# Tuning a nanobody against a Sphingomonadaceae arsenate reductase

The target, an arsenate reductase from Sphingomonadaceae: MTVKVERGIRAGMKATIYHNPRCGTSRNALAILEEAGAVVTIVEYLKTPPSRETLARLYAKAGITPRQGLRVKEPAAAALAGAPDDAILDAMAADPILIERPIVKTEKGVVLARPADKVREVL

The starting nanobody (VHH): QVQLAESGGGLVQPGGSLRLSCSASGGTFGIHYMGWYRQAPGKQRELVASILQIGGVYTNYADSVKGRFTISRDNVEKRVYLEMNNLKPEDTAVYYCNAKRGLDEYWGQGTQVTVSS

A model of the two together, with the target as the first chain:
Amino acid sequence: MTVKVERGIRAGMKATIYHNPRCGTSRNALAILEEAGAVVTIVEYLKTPPSRETLARLYAKAGITPRQGLRVKEPAAAALAGAPDDAILDAMAADPILIERPIVKTEKGVVLARPADKVREVL
Amino acid sequence: QVQLAESGGGLVQPGGSLRLSCSASGGTFGIHYMGWYRQAPGKQRELVASILQIGGVYTNYADSVKGRFTISRDNVEKRVYLEMNNLKPEDTAVYYCNAKRGLDEYWGQGTQVTVSS
Repeated sequence: MTVKVERGIRAGMKATIYHNPRCGTSRNALAILEEAGAVVTIVEYLKTPPSRETLARLYAKAGITPRQGLRVKEPAAAALAGAPDDAILDAMAADPILIERPIVKTEKGVVLARPADKVREVL
Repeated sequence: QVQLAESGGGLVQPGGSLRLSCSASGGTFGIHYMGWYRQAPGKQRELVASILQIGGVYTNYADSVKGRFTISRDNVEKRVYLEMNNLKPEDTAVYYCNAKRGLDEYWGQGTQVTVSS
């Protein structure tokens, strides 16, 4: 009998985190993945921006709209207040600072991990 | 190295108009977000208007200037404009051009606008 982690985490689960190392929430989410024994692929989205199509798929799988993934602390977010989802995705692809982080993807799903503990929903 | 320079400030009577211009140099083609801020004596710098041009053009205005001010952008001339109409004494301030790209933020040195009888 293997000892199970409280949330049913399987050993060796693959995870991708869209990560900003300067963000405390993003670091905390990564720590949770590592503690769970996940095989983590780190995407520093500010350096290697996801495509518009990748963002759309991530948000769809997370069950949220692109607007819900918009980093509202950025000044440009106010200019997008009336913009359709397609324009928000275009803006995020052109300037990835607009992407709220961290986004975590596993075989169980996608979550925008704010707060960081939401990562456990997809472990 | 993006450098921003404002022009077009001056003295105008209430109800008058001014057009501010901000020229951008030093590799501005990749900058999608630009804006105008203002600062009156003893007050904090505040956003007046911003423009985001990514496929489409999206603008944002402070409530105090909606309907009176218009921001626009000329990518060929690398300029951003603030058309200011129906000026009021409360619009008196130093106006600053701003640009932001990712983590980088750039400011001009400011241009004075004074609205007085």

The site is a mostly helical, alanine-rich patch running from E74 to I97 of the target. The nanobody covers target P75 and A76 with Y33 of CDR1, while L52, I54 and Y58 of CDR2 and framework N60 spread along the helices. In CDR3, K100 pairs with target E74, and L103 rests on target I97. Numbering is sequential along each chain, with no antibody scheme.

All structures and binding changes here come from computational prediction, and none from experiment. Each round modifies the current lead, meaning the best design so far.

## The CDR3 loop and the tyrosines over the helices

Round 1 makes R101A/G102V, which is predicted to destabilize the complex severely. Both original residues only graze target D95, with G102 also near target I97, yet the variant has no reliable binding pose. Such light contacts don't explain the loss, and neither change can be blamed alone.

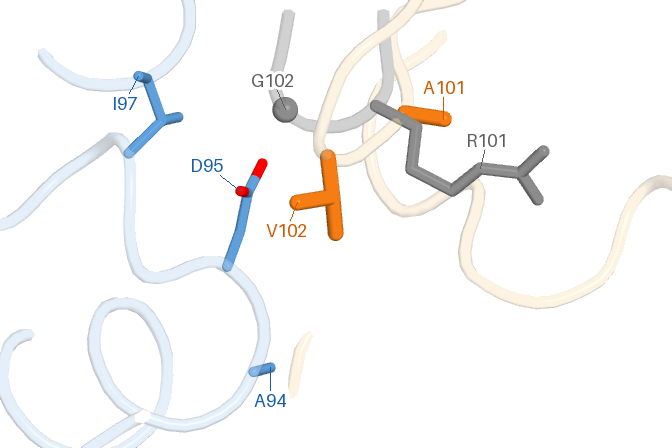
R101A/G102V laid onto the earlier pose near target A94, D95 and I97, with old side chains gray, new ones orange and target residues blue. The close-ups each come from a single predicted structure, whose polar contacts are dashed; the text follows the consensus of the predictions, so the two can differ.

Round 2 tries Y58K/G102V, and predicted binding is greatly reduced. Binder Y58 lies across target A79, L80, A83 and A87, whereas the variant cannot be placed with confidence. Lysine is probably a poor match for that nonpolar surface, though G102V may contribute too.

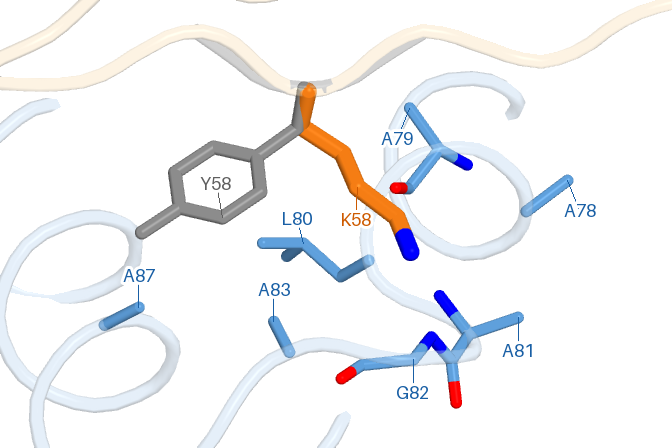
Y58K laid onto the earlier pose, with target A78 through A83 and A87.

With Y33H in round 3, the nanobody is predicted to bind much more weakly. The tyrosine sits against target P75 and A76, and histidine leaves no dependable pose. Aromatic rings pack well on proline, and the smaller, more polar imidazole may be an inadequate substitute.

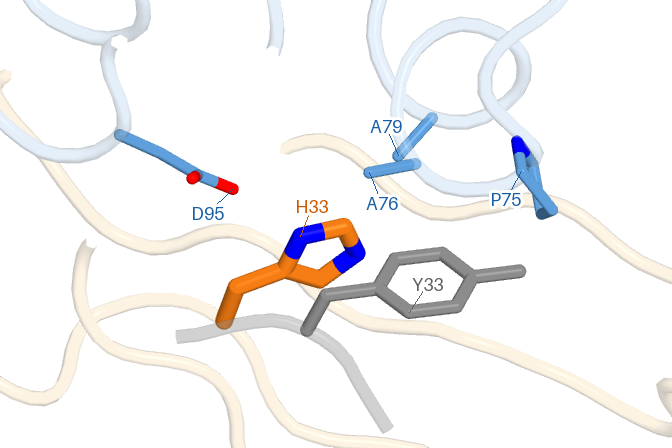
Y33H with target P75, A76, A79 and D95.

Round 4, Y58G, is far inferior by the score. Glycine removes the ring covering target L80 and the surrounding alanines, and no convincing complex remains. This single change suggests that the ring is an important anchor.

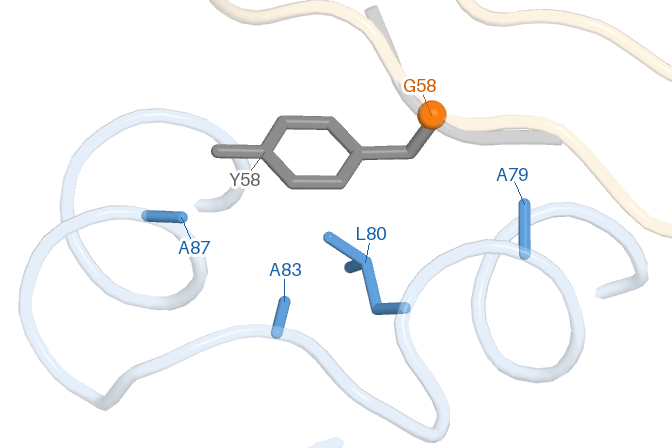
Y58G laid onto the earlier pose, with target A79, L80, A83 and A87.

In round 5, G102A sharply reduces predicted binding. Adding just a methyl group beside target D95 and I97 leaves the pose uncertain. The loop may favor a backbone shape that glycine adopts easily, but the contacts don't establish a cause.

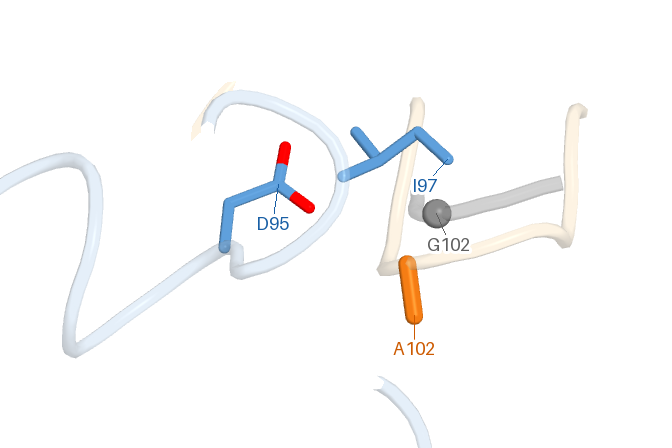
G102A beside target D95 and I97.

## The CDR2 rim and the contacts around target P75 and D95

Round 6 introduces G56R/R101K, which is predicted to stabilize the complex and becomes the current lead. G56 has no lasting contact, while arginine just reaches target P84. K101 brushes target D95 as its predecessor does. Extra positive charge may suit this acidic neighborhood, but the two changes aren't separated.

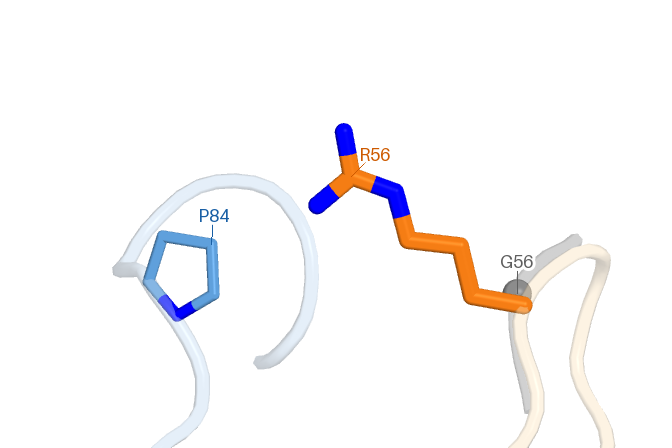
G56R with target P84.

Round 7 tests Y33R/G102W and is predicted to bind far more weakly. In the current lead, Y33 covers target P75 and A76, and the G102 backbone hydrogen-bonds to target D95. The variant has no trustworthy pose, which could reflect the lost ring, the added bulk or both.

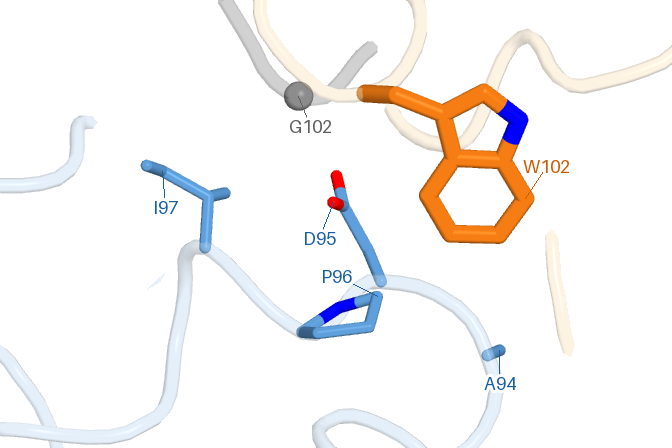
G102W laid onto the earlier pose, with target A94, D95, P96 and I97.

K100F, in round 8, is predicted to destabilize the complex strongly. The lysine forms a salt bridge with target E74 and lies against target P75. Phenylalanine cannot replace the charge pairing, a likely reason why the nanobody no longer docks convincingly.

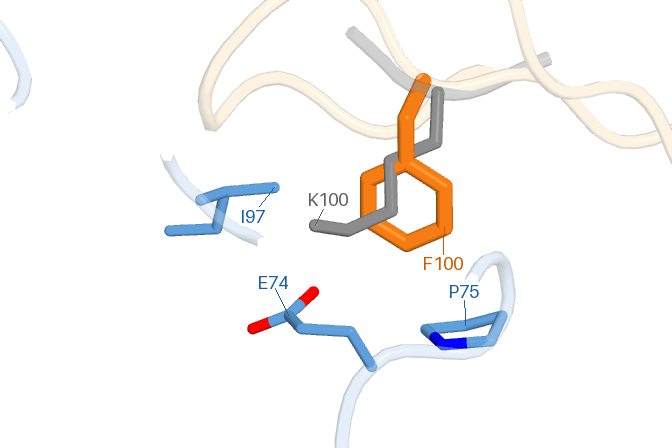
K100F with target E74, P75 and I97.

Round 9 makes Y33A, and predicted binding is heavily reduced. A methyl group can hardly cover target P75 and A76 as the ring does, and the pose becomes unreliable. Together with Y33H, this suggests that the spot needs substantial nonpolar cover.

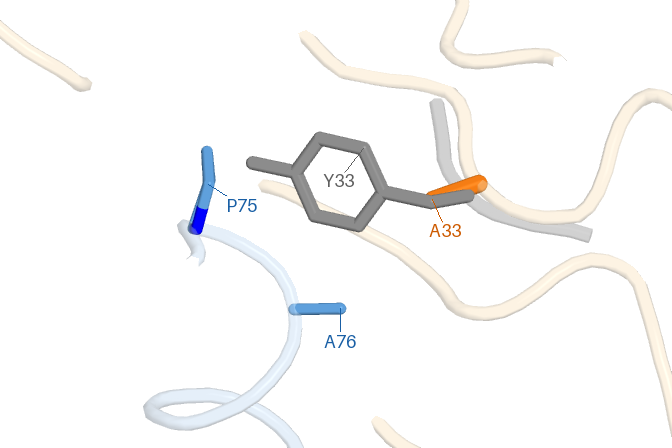
Y33A laid onto the earlier pose, with target P75 and A76.

## The alanine-rich helical face

With Y58F in round 10, predicted binding is improved, and the change joins the current lead. Phenylalanine keeps the contacts with target A79, L80, A83 and A87, a nonpolar patch that apparently has no need for the hydroxyl. Binder R56 also gains packing on target A87 and a salt bridge to target D90, while binder H32 loses target A94, so the benefit may be partly indirect.

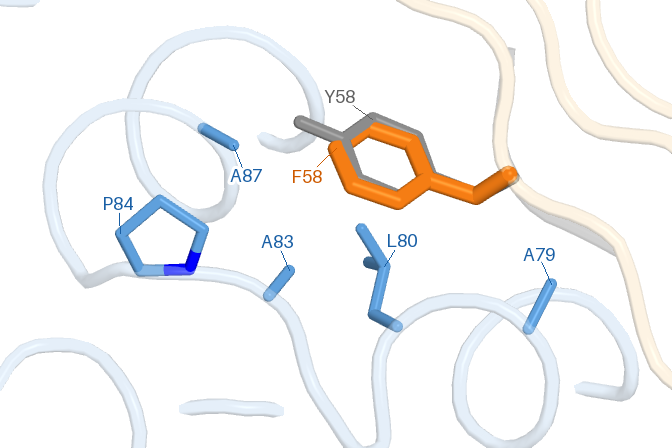
Y58F with target A79, L80, A83, P84 and A87.

Round 11, I54F, leaves predicted binding essentially unchanged and is not kept. Isoleucine touches target D90, A91 and A94. Phenylalanine holds the first two while binder H32 picks up the last, so the larger side chain seems only to redistribute the packing.

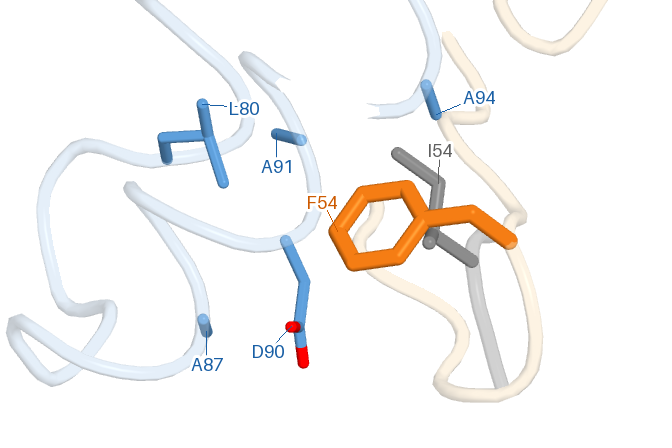
I54F with target L80, A87, D90, A91 and A94.

Round 12 combines L52F/F58L and is far inferior by the score. In the current lead, L52 meets target A76 and L80, and F58 shares that leucine. Exchanging the two residue types gives no credible pose, suggesting that shape matters here as well as hydrophobicity.

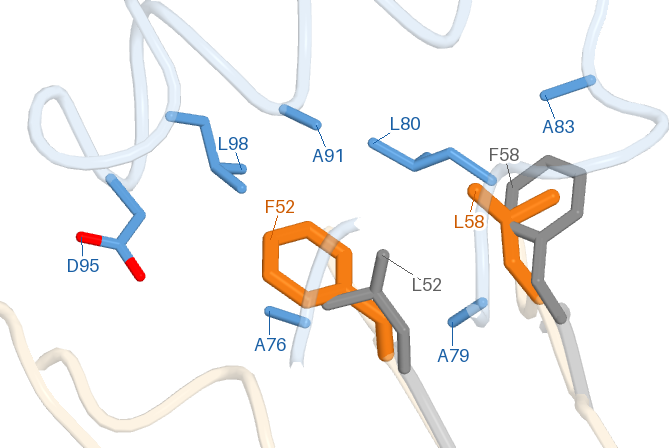
L52F/F58L with target residues including A76, A79, L80 and A83.

In round 13, F58W is predicted to bind much more weakly. Tryptophan keeps the phenylalanine's partners and adds target P84, and binder L103 gains target I97. However, binder R56 loses its hold on target A87 and D90. The larger ring may disturb its neighbor, so touching more of the target need not help.

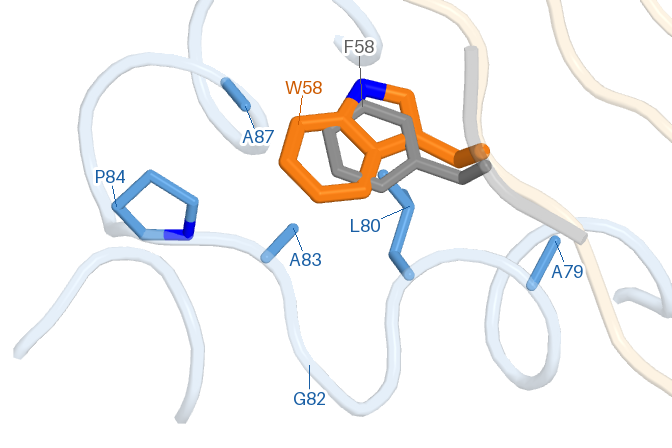
F58W with target A79, L80, G82, A83, P84 and A87.

Round 14 tries Y33F/R56G, which greatly reduces predicted binding. F33 still covers target P75 and A76, but glycine gives up the arginine's salt bridges to target D86 and D90 and its contact with A87. Binder L52 also loses target A76. The missing charge is a plausible cause, although the missing hydroxyl cannot be excluded.

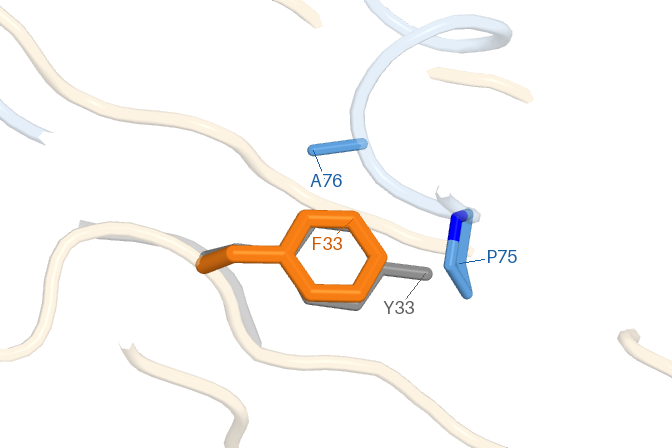
Y33F with target P75 and A76.

Y33N/S50W, in round 15, is inferior by the score. N33 trades the tyrosine's packing for a hydrogen bond to target D95. W50, replacing a serine that only skims target A79, takes over target P75 and A76. Binder L47 also gains target P75, and binder L103 gains target L46. The new ring may partly stand in for the old, which would explain a milder loss than with Y33A.

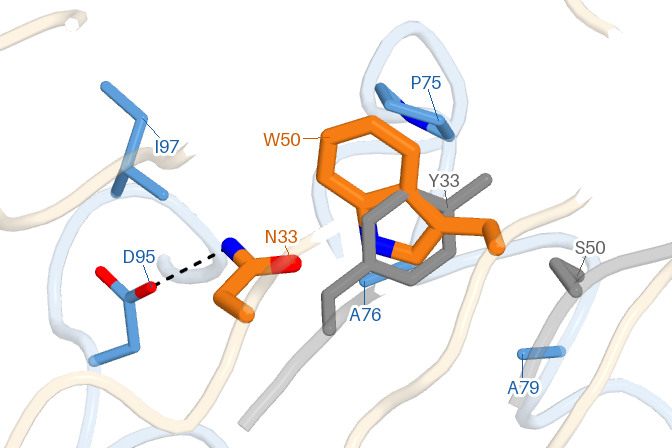
Y33N/S50W with target P75, A76, A79, D95 and I97.

## Target D90 and the loops facing CDR3

Round 16 makes G55K, which is predicted to bind more tightly and becomes the current lead. Where glycine makes no consistent contact, lysine lies against target D90 and forms a salt bridge with it. Binder I54 and R56 both lose that aspartate, and R56 also leaves target A87. Position 55 may simply be better placed to supply the charge.

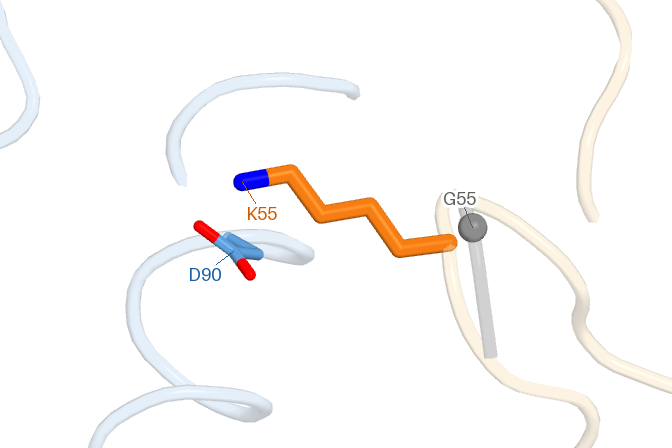
G55K with target D90.

Round 17 adds I54V/L103Y, a pair predicted to stabilize the complex, and both changes are carried forward. V54 touches target D90 and A94 in place of A91 and A94. Where L103 rests only on target L46, tyrosine contacts target R22, L46 and I97 and hydrogen-bonds to N20. A ring with a polar tip seems well suited to these mixed loops, though its effect isn't isolated from I54V.

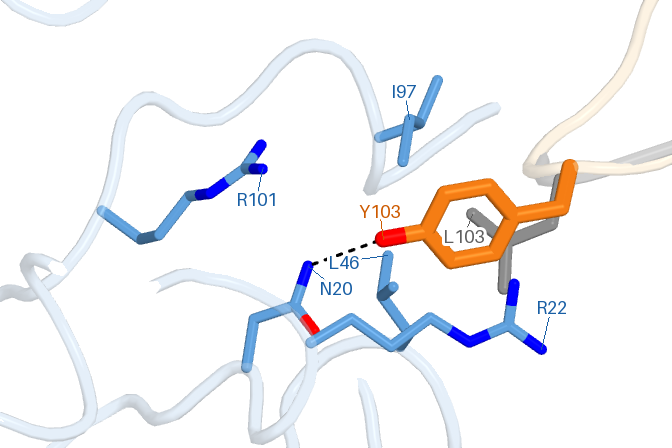
L103Y with the target's N20, R22, L46, I97 and R101.

In round 18, L52V/G102H leaves predicted binding about the same, so the current lead stands. V52 keeps target A76 but swaps L80 for A79, which binder F58 loses. H102 preserves the backbone hydrogen bond to target D95 and adds contact with target L46. Glycine therefore seems dispensable in this background, and the contacts don't explain why histidine is tolerated when alanine earlier is not.

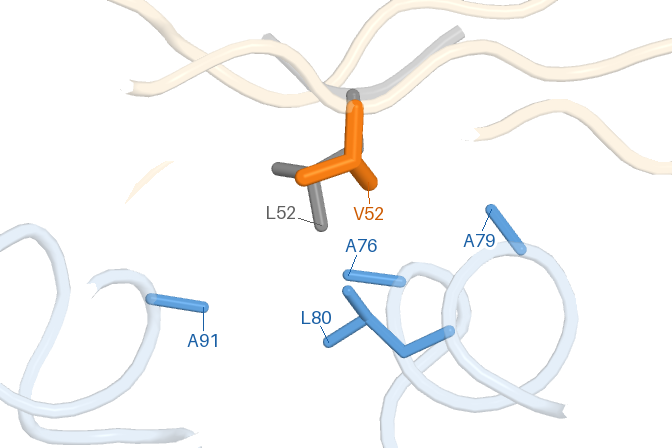
L52V with target A76, A79, L80 and A91.

## The whole interface

The best design comes from round 17 and carries I54V/G55K/G56R/Y58F/R101K/L103Y. It is far superior to the start by the score, and its interface is predicted with confidence.

Its sequence: QVQLAESGGGLVQPGGSLRLSCSASGGTFGIHYMGWYRQAPGKQRELVASILQVKRVFTNYADSVKGRFTISRDNVEKRVYLEMNNLKPEDTAVYYCNAKKGYDEYWGQGTQVTVSS

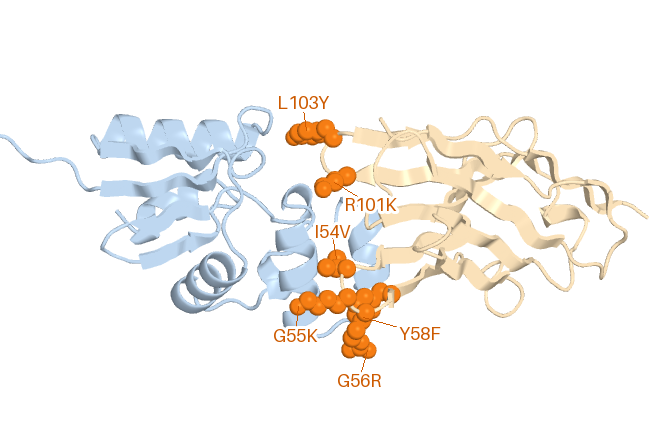
The final complex, with the target pale blue, the nanobody pale orange and side chains that differ from the start as orange spheres.

The predictions favor a closely fitted nonpolar center: binder Y33 over target P75 and A76, and F58 over target L80 and its neighboring alanines. Aliphatic residues at binder positions 52 and 54 fill in alongside, with some latitude in size.

Around that center they favor positive charge, with K100 facing target E74 and K55 facing target D90. In CDR3, glycine is the safest choice at 102, where the backbone bonds to target D95, and Y103, favored together with V54, extends the interface to target N20 and R22.

By the same predictions, avoid shrinking position 33, removing the ring at 58 or enlarging it to tryptophan, and trading the charge at 100 for a hydrophobic ring.